Q: The target is an HTH marR-type domain-containing protein from Sulfolobaceae: MDYTLSETAQKLLVALLKKDGVTIRELIDLAEVNNTPALRALEELQKYKLIREERETTFPRRRLIYLTDDGKYVATRIKEIMEVLVKNHPPI

The starting binder is a nanobody: QVQLQESGGGLVQPGGSLRLSCAASGSTIRNSNVGWYRQAPGKQREPVAISATFSVEVYAEPVKGRFTISRDNAQNKVYLQMNSLKPEDTAVYYCWLRKRGESEGSWGQGTQVTVSS

Structure prediction before any mutation:
Amino acid sequence: MDYTLSETAQKLLVALLKKDGVTIRELIDLAEVNNTPALRALEELQKYKLIREERETTFPRRRLIYLTDDGKYVATRIKEIMEVLVKNHPPI
Amino acid sequence: QVQLQESGGGLVQPGGSLRLSCAASGSTIRNSNVGWYRQAPGKQREPVAISATFSVEVYAEPVKGRFTISRDNAQNKVYLQMNSLKPEDTAVYYCWLRKRGESEGSWGQGTQVTVSS
Repeated sequence: MDYTLSETAQKLLVALLKKDGVTIRELIDLAEVNNTPALRALEELQKYKLIREERETTFPRRRLIYLTDDGKYVATRIKEIMEVLVKNHPPI
Repeated sequence: QVQLQESGGGLVQPGGSLRLSCAASGSTIRNSNVGWYRQAPGKQREPVAISATFSVEVYAEPVKGRFTISRDNAQNKVYLQMNSLKPEDTAVYYCWLRKRGESEGSWGQGTQVTVSS
């Protein structure tokens, strides 16, 4: 499959939809994912221009992860899909 | 083995609020689906609020806007904040957890919520 997003990448996107402008550490905790898959997933997301990184202008000048406009669009669609799946098949 | 212990139920007047807690032991709630179900007398157990993977939260229609599920992964607890309670919310409320990759979840023993004047 030439165009795909890993499960971890999808989890990072939806977590960023709830709160972006976070460090990688904060994002890993918010998305409840493991470090190594998260780092690979961040590379996927950057490749597709779904996230961007900014450094703070004041001390301590942390590196913060944001959704791009396309990232927000994709993350919203993923969230909507998951909501429908859970709603239509509540687990027992 | 996962064990779930609910607390915070009780008797409350219509319009009141309650906060249910569920303490999990034997497994972490991190990266698990968790939720609250309820069963009123003579009715089937029904989902109330589910905190699923992908940071997704789903609510039953009758409780939207009034109930909020949350979790504290550090304390291994799940919560249900219930506001604007109505008599039809009267039920036994069950905590539920299903680990990633499992076909069935685990249930708590339940906590009674009674909404009556």

Where do they meet?

A: The site spans target helices, including E7, K11, K18 and M82 to K87, a loop around E32, and the tail from P90 to I92. The nanobody uses all three CDRs and some framework. Numbering is sequential along each chain, not an antibody scheme, and every substitution is in the binder. All structures and outcomes here are computed predictions, untested by experiment.

Q: The first step is F54E/S55D, in CDR2. F54 lies against target E7, Q10, K11 and M82, and S55 against target K18. What happens?

A: Predicted affinity decreases sharply, and the binder has no reliable placement. Lysines are nearby, but two acids may be poor compensation for a lost hydrophobic ring.

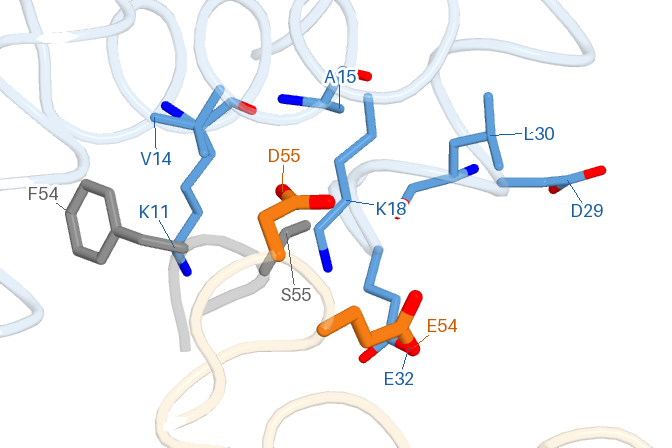
F54E/S55D overlaid on the earlier pose near target K11, K18 and E32, with old side chains gray, new ones orange and target residues blue. The close-ups each come from a single predicted structure, whose polar contacts are dashed; a bond that most other predictions lack is treated as absent in the text.

Q: Back on the starting design, what about R30P/A52S/F54R? R30 touches target E32 and hydrogen-bonds to the target's V33 backbone, A52 grazes target V86, and F54 is as before.

A: The set is predicted to destabilize the complex, and the pose becomes uncertain. Proline cannot make arginine's side-chain hydrogen bonds, and R54 might be repelled by target K11, but the causes cannot be separated.

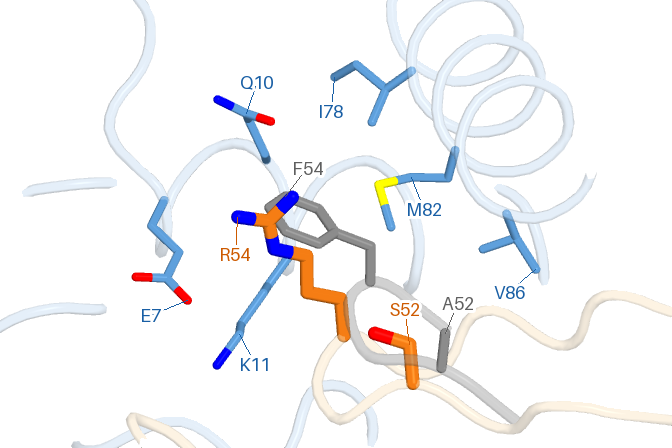
F54R and A52S with target E7, K11, M82 and V86.

Q: Next is R30Y/N31L/S55Y. N31 hydrogen-bonds to target K11 and, through its backbone, to target E32; R30 and S55 have their original contacts.

A: Predicted affinity decreases, with no dependable pose. Three polar residues give way to greasier ones, which may suit this charged surface poorly.

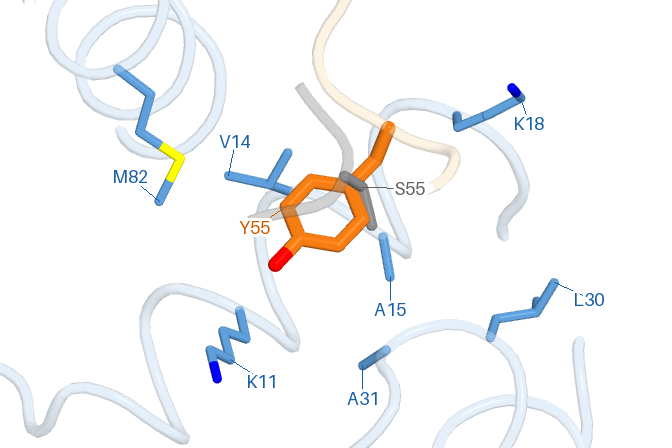
S55Y with target V14, A15, K18 and L30.

Q: How does S55A/W96Y/R98Q fare? S55 meets target K18, while in CDR3, W96 rests on target P91 and R98 just brushes it.

A: Predicted affinity is essentially unchanged, so the start remains the running best. Y96 touches target P91 and I92 and hydrogen-bonds to the I92 backbone, and binder N33 reaches P91. Q98 still only brushes P91, and A55 has no consistent partner. Gains and losses may cancel.

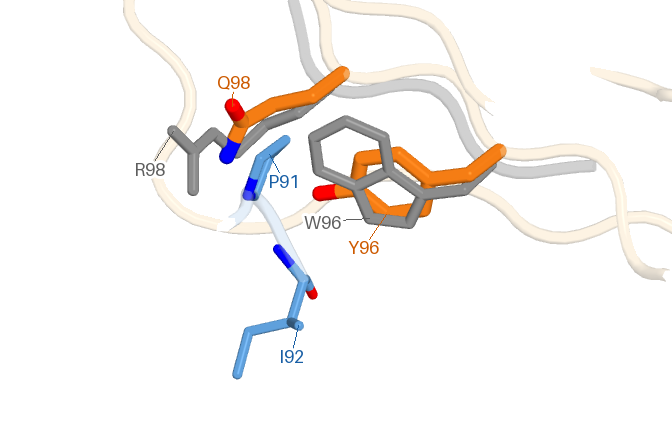
W96Y and R98Q beside target P91 and I92.

Q: And I50F/S55L/E104F? I50 contacts target V86 and P90, S55 contacts target K18, and E104 skims target I92.

A: These are predicted to destabilize the complex. F50 adds target P91, L55 meets target A15 instead of K18, and F104 settles against I92. Binder R30 and F54 also gain contacts, so the contacts do not explain the loss.

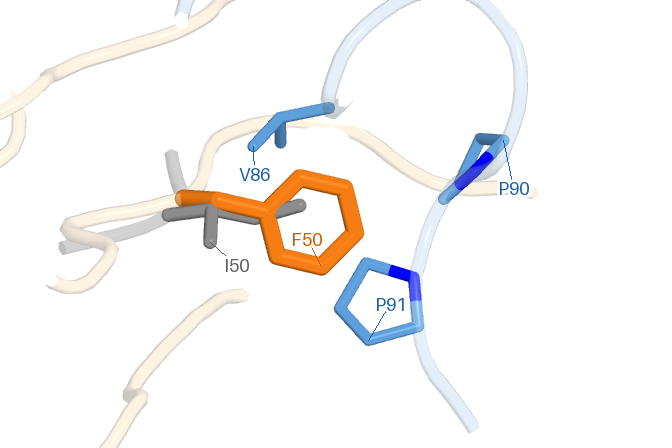
I50F with target V86, P90 and P91.

Q: What of F54V/S55E, replacing the ring beside target K11 and M82 and the serine beside target K18?

A: Predicted affinity falls, and the binder's position is unclear. Valine may cover too little of the ring's patch, or glutamate may fit poorly at 55.

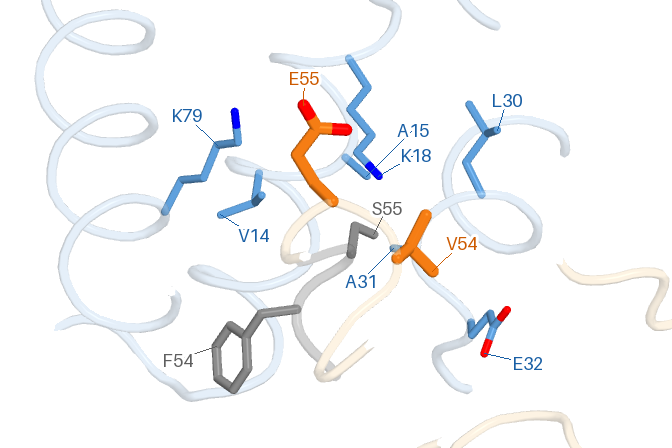
F54V/S55E overlaid on the earlier pose near target V14, K18 and E32.

Q: R30N/S55G shortens the residues contacting the target's E32 loop and K18. What follows?

A: A decrease in predicted affinity. N30 only grazes E32 and lacks the bond to target V33, while G55 has no lasting contact, although binder R98 gains a hydrogen bond to the target's I92 backbone. Arginine's reach and charge plausibly suit this acidic loop, but glycine could also loosen CDR2.

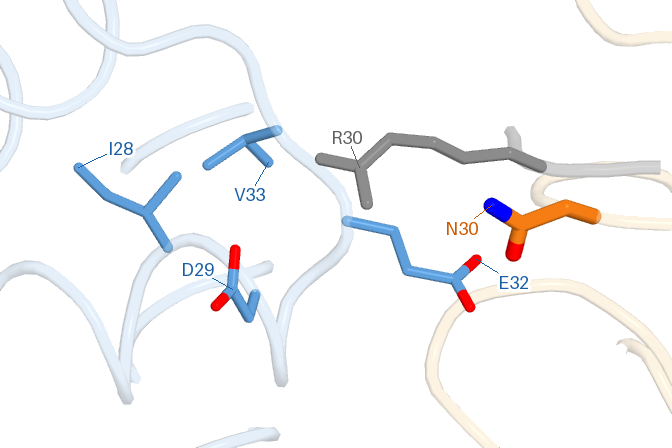
R30N with target I28, D29, E32 and V33.

Q: Then comes F54N/R98M, changing the ring at the target helices and the arginine at the edge of target P91.

A: The pair is predicted to destabilize the complex severely, leaving no trustworthy pose. R98 has so little contact that putting a polar amide against target M82 is the likelier cause, though that is an inference.

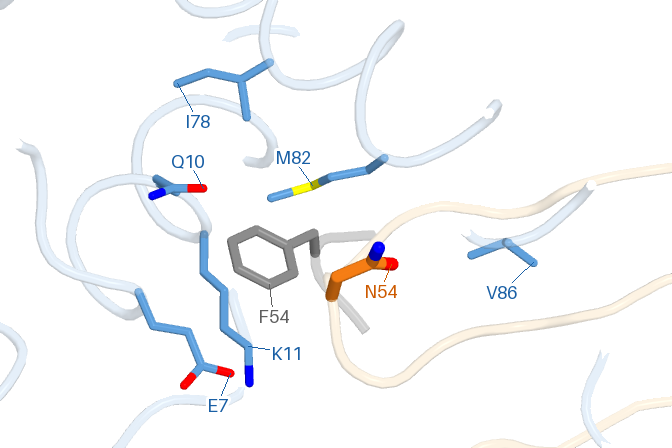
F54N with target E7, Q10, K11 and M82.

Q: What about R30K/V58F? R30 holds the target's E32 loop, and V58 nestles against target E83, V86 and K87.

A: Predicted affinity drops, and no clear pose emerges. Lysine keeps the charge but has fewer hydrogen-bonding options, and phenylalanine may be too large for valine's place.

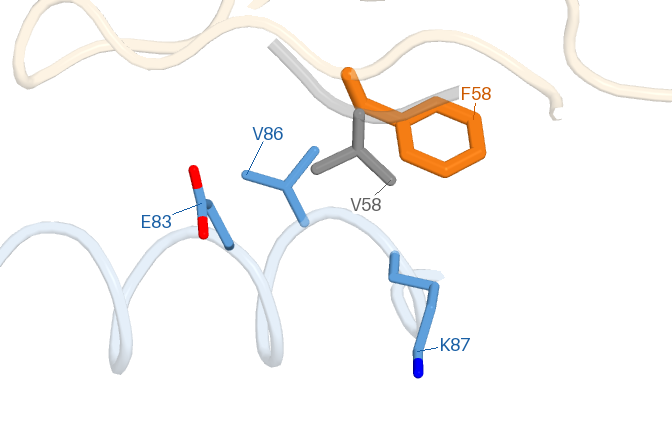
V58F with target E83, V86 and K87.

Q: And S55G/V58R/G105D? Their old partners are target K18, the E83 to K87 patch and, faintly, I92.

A: There is a large decrease in predicted affinity, with the placement unresolved. R58 could pair with target E83, but may crowd the helix or repel K87. The other substitutions may share the blame.

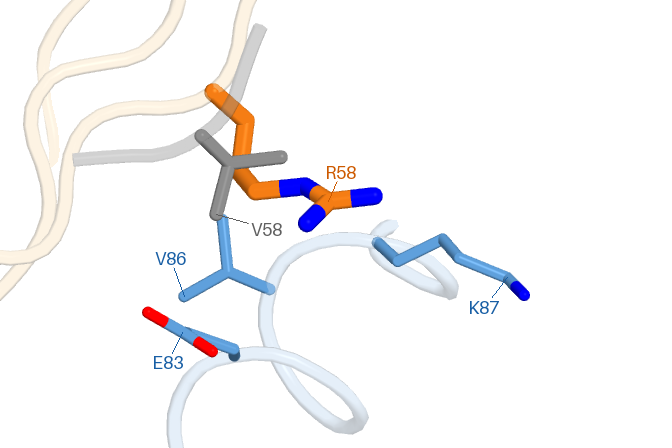
V58R with target E83, V86 and K87.

Q: F54W/V56R enlarges two residues that both touch target M82, with V56 also touching target E83. The result?

A: It is predicted to destabilize the complex strongly, again without a credible pose. Perhaps CDR2 lies too close to the helices for this much added bulk.

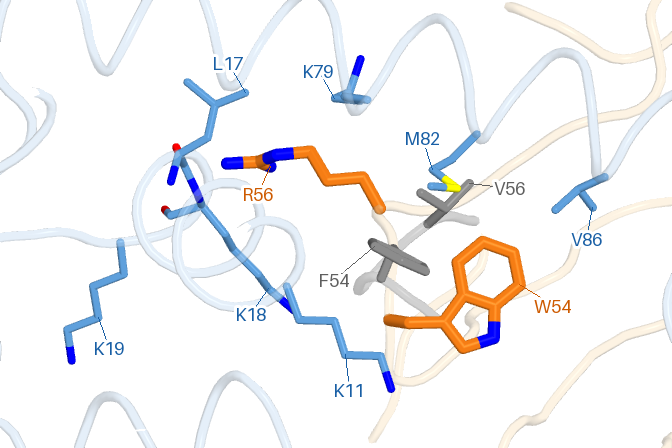
F54W/V56R with target K11, K18, K79 and M82.

Q: Next is S55A/W96L/E104I, at positions touching target K18, P91 and, lightly, I92.

A: This is predicted to stabilize the complex and becomes the running best. L96 contacts both P91 and I92, and binder N33 gains P91. A55 has no regular contact, and I104 only skims I92. Leucine may let the target's tail sit closer, though this step alone cannot assign credit.

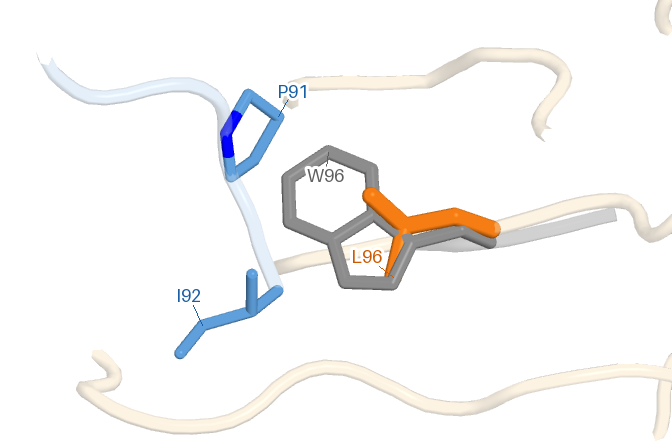
W96L beside target P91 and I92.

Q: On that design, what does N31G/R98K do? N31 hydrogen-bonds to target K11 and E32, and R98 now rests against target P91.

A: Predicted affinity increases, and both are carried forward. G31 loses the K11 bond but keeps the backbone bond to E32. K98 retains P91 and hydrogen-bonds to the target's I92 backbone, while binder R30 gains a salt bridge to target D29. Glycine may help CDR1 settle, lysine may secure the tail, or both.

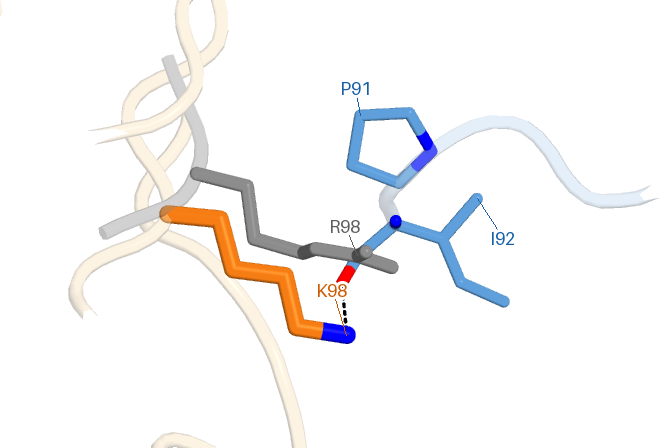
R98K beside target P91 and I92.

Q: L96W alone restores the original residue where leucine touches target P91 and I92. What happens?

A: Predicted affinity decreases steeply. Tryptophan touches both residues, and binder I50 gains target P90, but binder N33 and K98 lose P91 and binder A52 loses target V86. The large ring seems to displace the tail from its other partners. In this background, the predictions clearly prefer leucine, which stays.

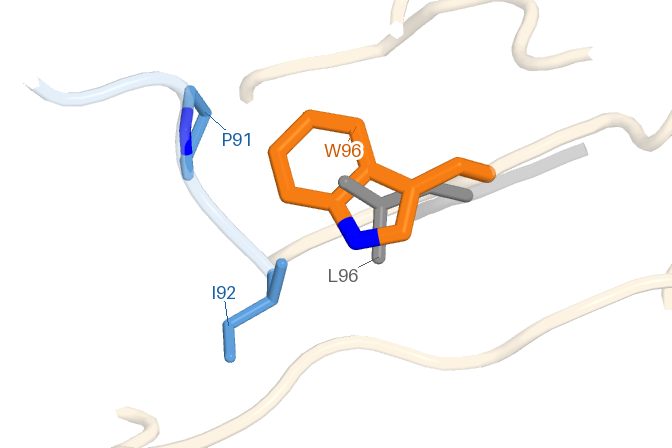
L96W beside target P91 and I92.

Q: What about R100K? R100 forms a salt bridge with target E7 but sits near the like charge of target K11.

A: Predicted affinity holds about level, and R100 is retained. Lysine keeps the bridge and is no longer close to K11, suggesting that either positive residue serves and that the repulsion costs little.

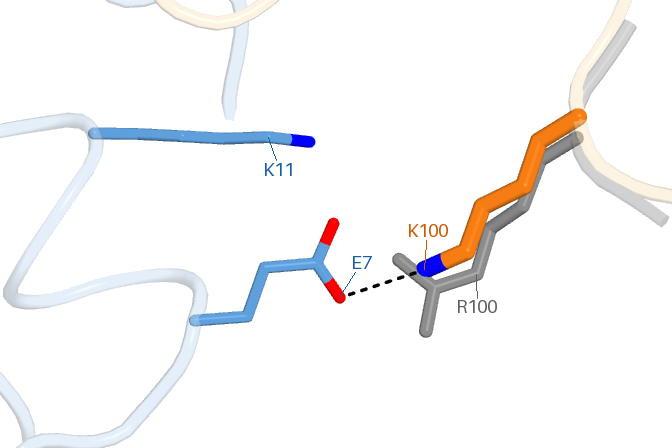
R100K with target E7 and K11.

Q: And V56L, where valine contacts target M82 and E83?

A: It is predicted to destabilize the complex. Leucine touches target K79 and M82, losing E83. Binder F54 trades target E7 and Q10 for V14, and binder A52 loses target V86. Despite new contacts from binder A55 and R71, the longer side chain appears to push CDR2 into a poorer fit.

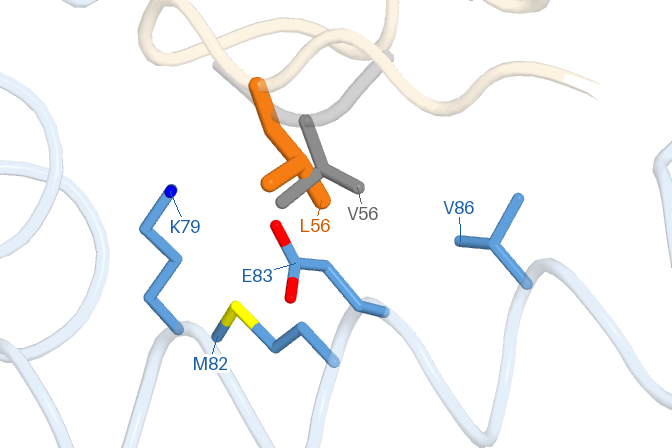
V56L with target K79, M82, E83 and V86.

Q: How about G31F/N33T/I50L? G31 bonds to target E32 through its backbone, N33 touches target P91, and I50 now touches target V86 and P91.

A: Predicted affinity falls substantially. The new residues keep those contacts, with F31 also leaning on E32 and L50 adding target P90. However, binder R30 loses its bond to target V33, F54 loses target Q10, and L96 loses target I92. A shift across the interface seems likely, with no single substitution identifiable as the cause.

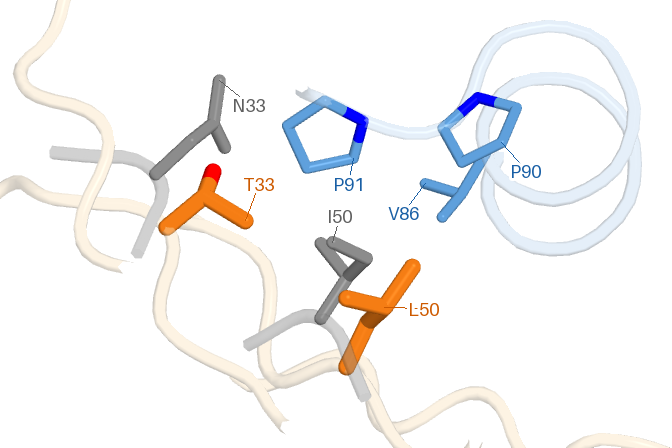
I50L and N33T with target V86, P90 and P91.

Q: Then F54L/L96I/S103Y. F54 still contacts target E7, Q10, K11 and M82, L96 contacts target P91 and I92, and S103 grazes I92.

A: The combination is predicted to destabilize the complex. L54 moves against target L30 and E32, its backbone hydrogen-bonding to K18 and E32. I96 and Y103 keep their predecessors' contacts, and binder A55 gains target V14. Binder R30 loses its bridge to target D29, and binder A52 and V56 lose target V86 and E83, which may outweigh the gains.

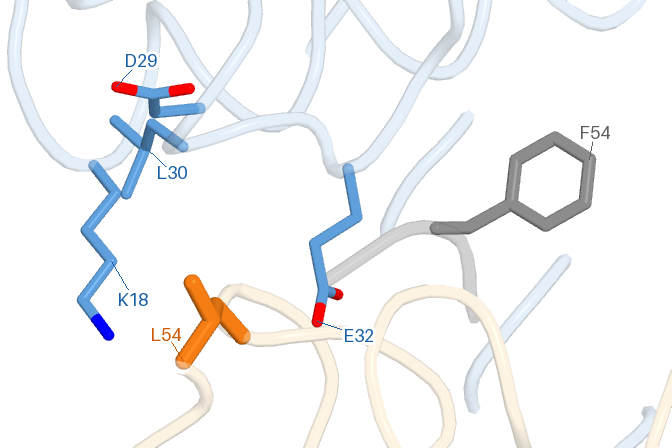
F54L near target K18, D29, L30 and E32, with the old binder overlaid on the new pose.

Q: What does F54P do, taking the ring away from those same four target residues?

A: Predicted affinity increases, making this the running best. P54 lies against target E32, and its backbone hydrogen-bonds to target K18. Binder T53 now covers target K11, and binder A55 and V56 reach target V14. As in the previous step, the contacts with V86 from A52 and E83 from V56 go, but here R30 keeps its bridge. Proline may stiffen CDR2 in a shape that suits this shifted position. Every other replacement at 54 comes with additional substitutions, so none is shown to be harmful alone.

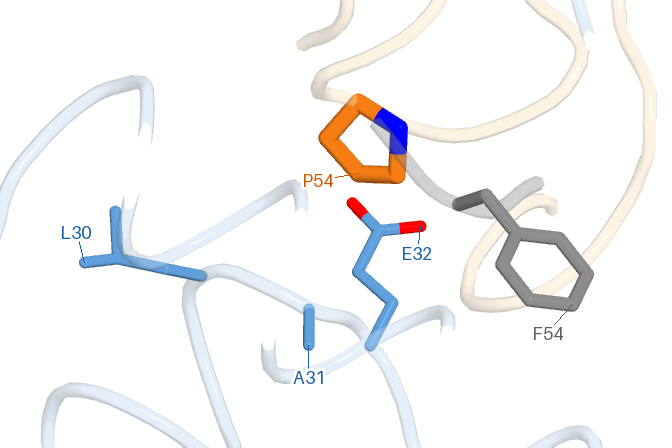
F54P near target L30, A31 and E32, with the old binder overlaid on the new pose.

Q: Which design is best overall?

A: The one carrying N31G/F54P/S55A/W96L/R98K/E104I. Its modelled interface is confident, and its predicted affinity is far above the start's.

Its sequence is: QVQLQESGGGLVQPGGSLRLSCAASGSTIRGSNVGWYRQAPGKQREPVAISATPAVEVYAEPVKGRFTISRDNAQNKVYLQMNSLKPEDTAVYYCLLKKRGESIGSWGQGTQVTVSS

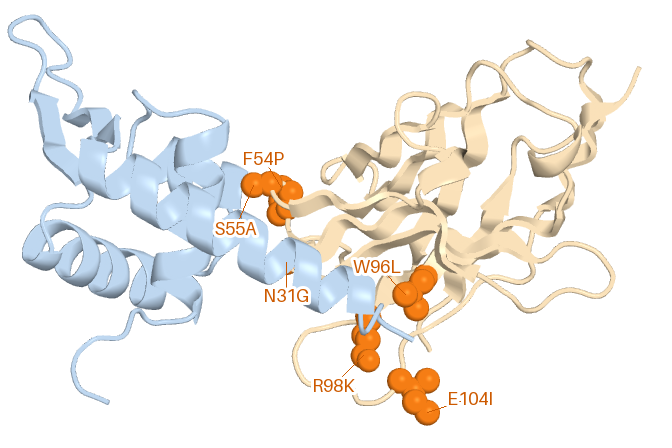
The whole final complex, with the target pale blue, the binder pale orange and side chains that differ from the start as orange spheres.

Q: What does this target want from a binder?

A: The predictions favor polar partners at the target's acidic loop: binder R30 reaching D29 and the I28 and V33 backbones, with R71, N73 and the G31 backbone engaging E32. Target E7 accepts arginine or lysine at binder position 100.

Against the helices, they favor a compact CDR2, with proline at 54, alanine at 55, valines at 56 and 58, and I50 beside target V86. At the target's P90 to I92 tail, they favor leucine at 96 amid binder N33, P47 and W107, with Y37, K98 and G105 hydrogen-bonding to the tail's backbone.

The clearest things to avoid are tryptophan at 96 and leucine at 56, each predicted to weaken binding alone. Replacing R30, or adding charge or bulk to CDR2, also fares poorly, though that evidence comes from combined substitutions. Throughout, a new contact is best judged together with what it costs the neighboring residues.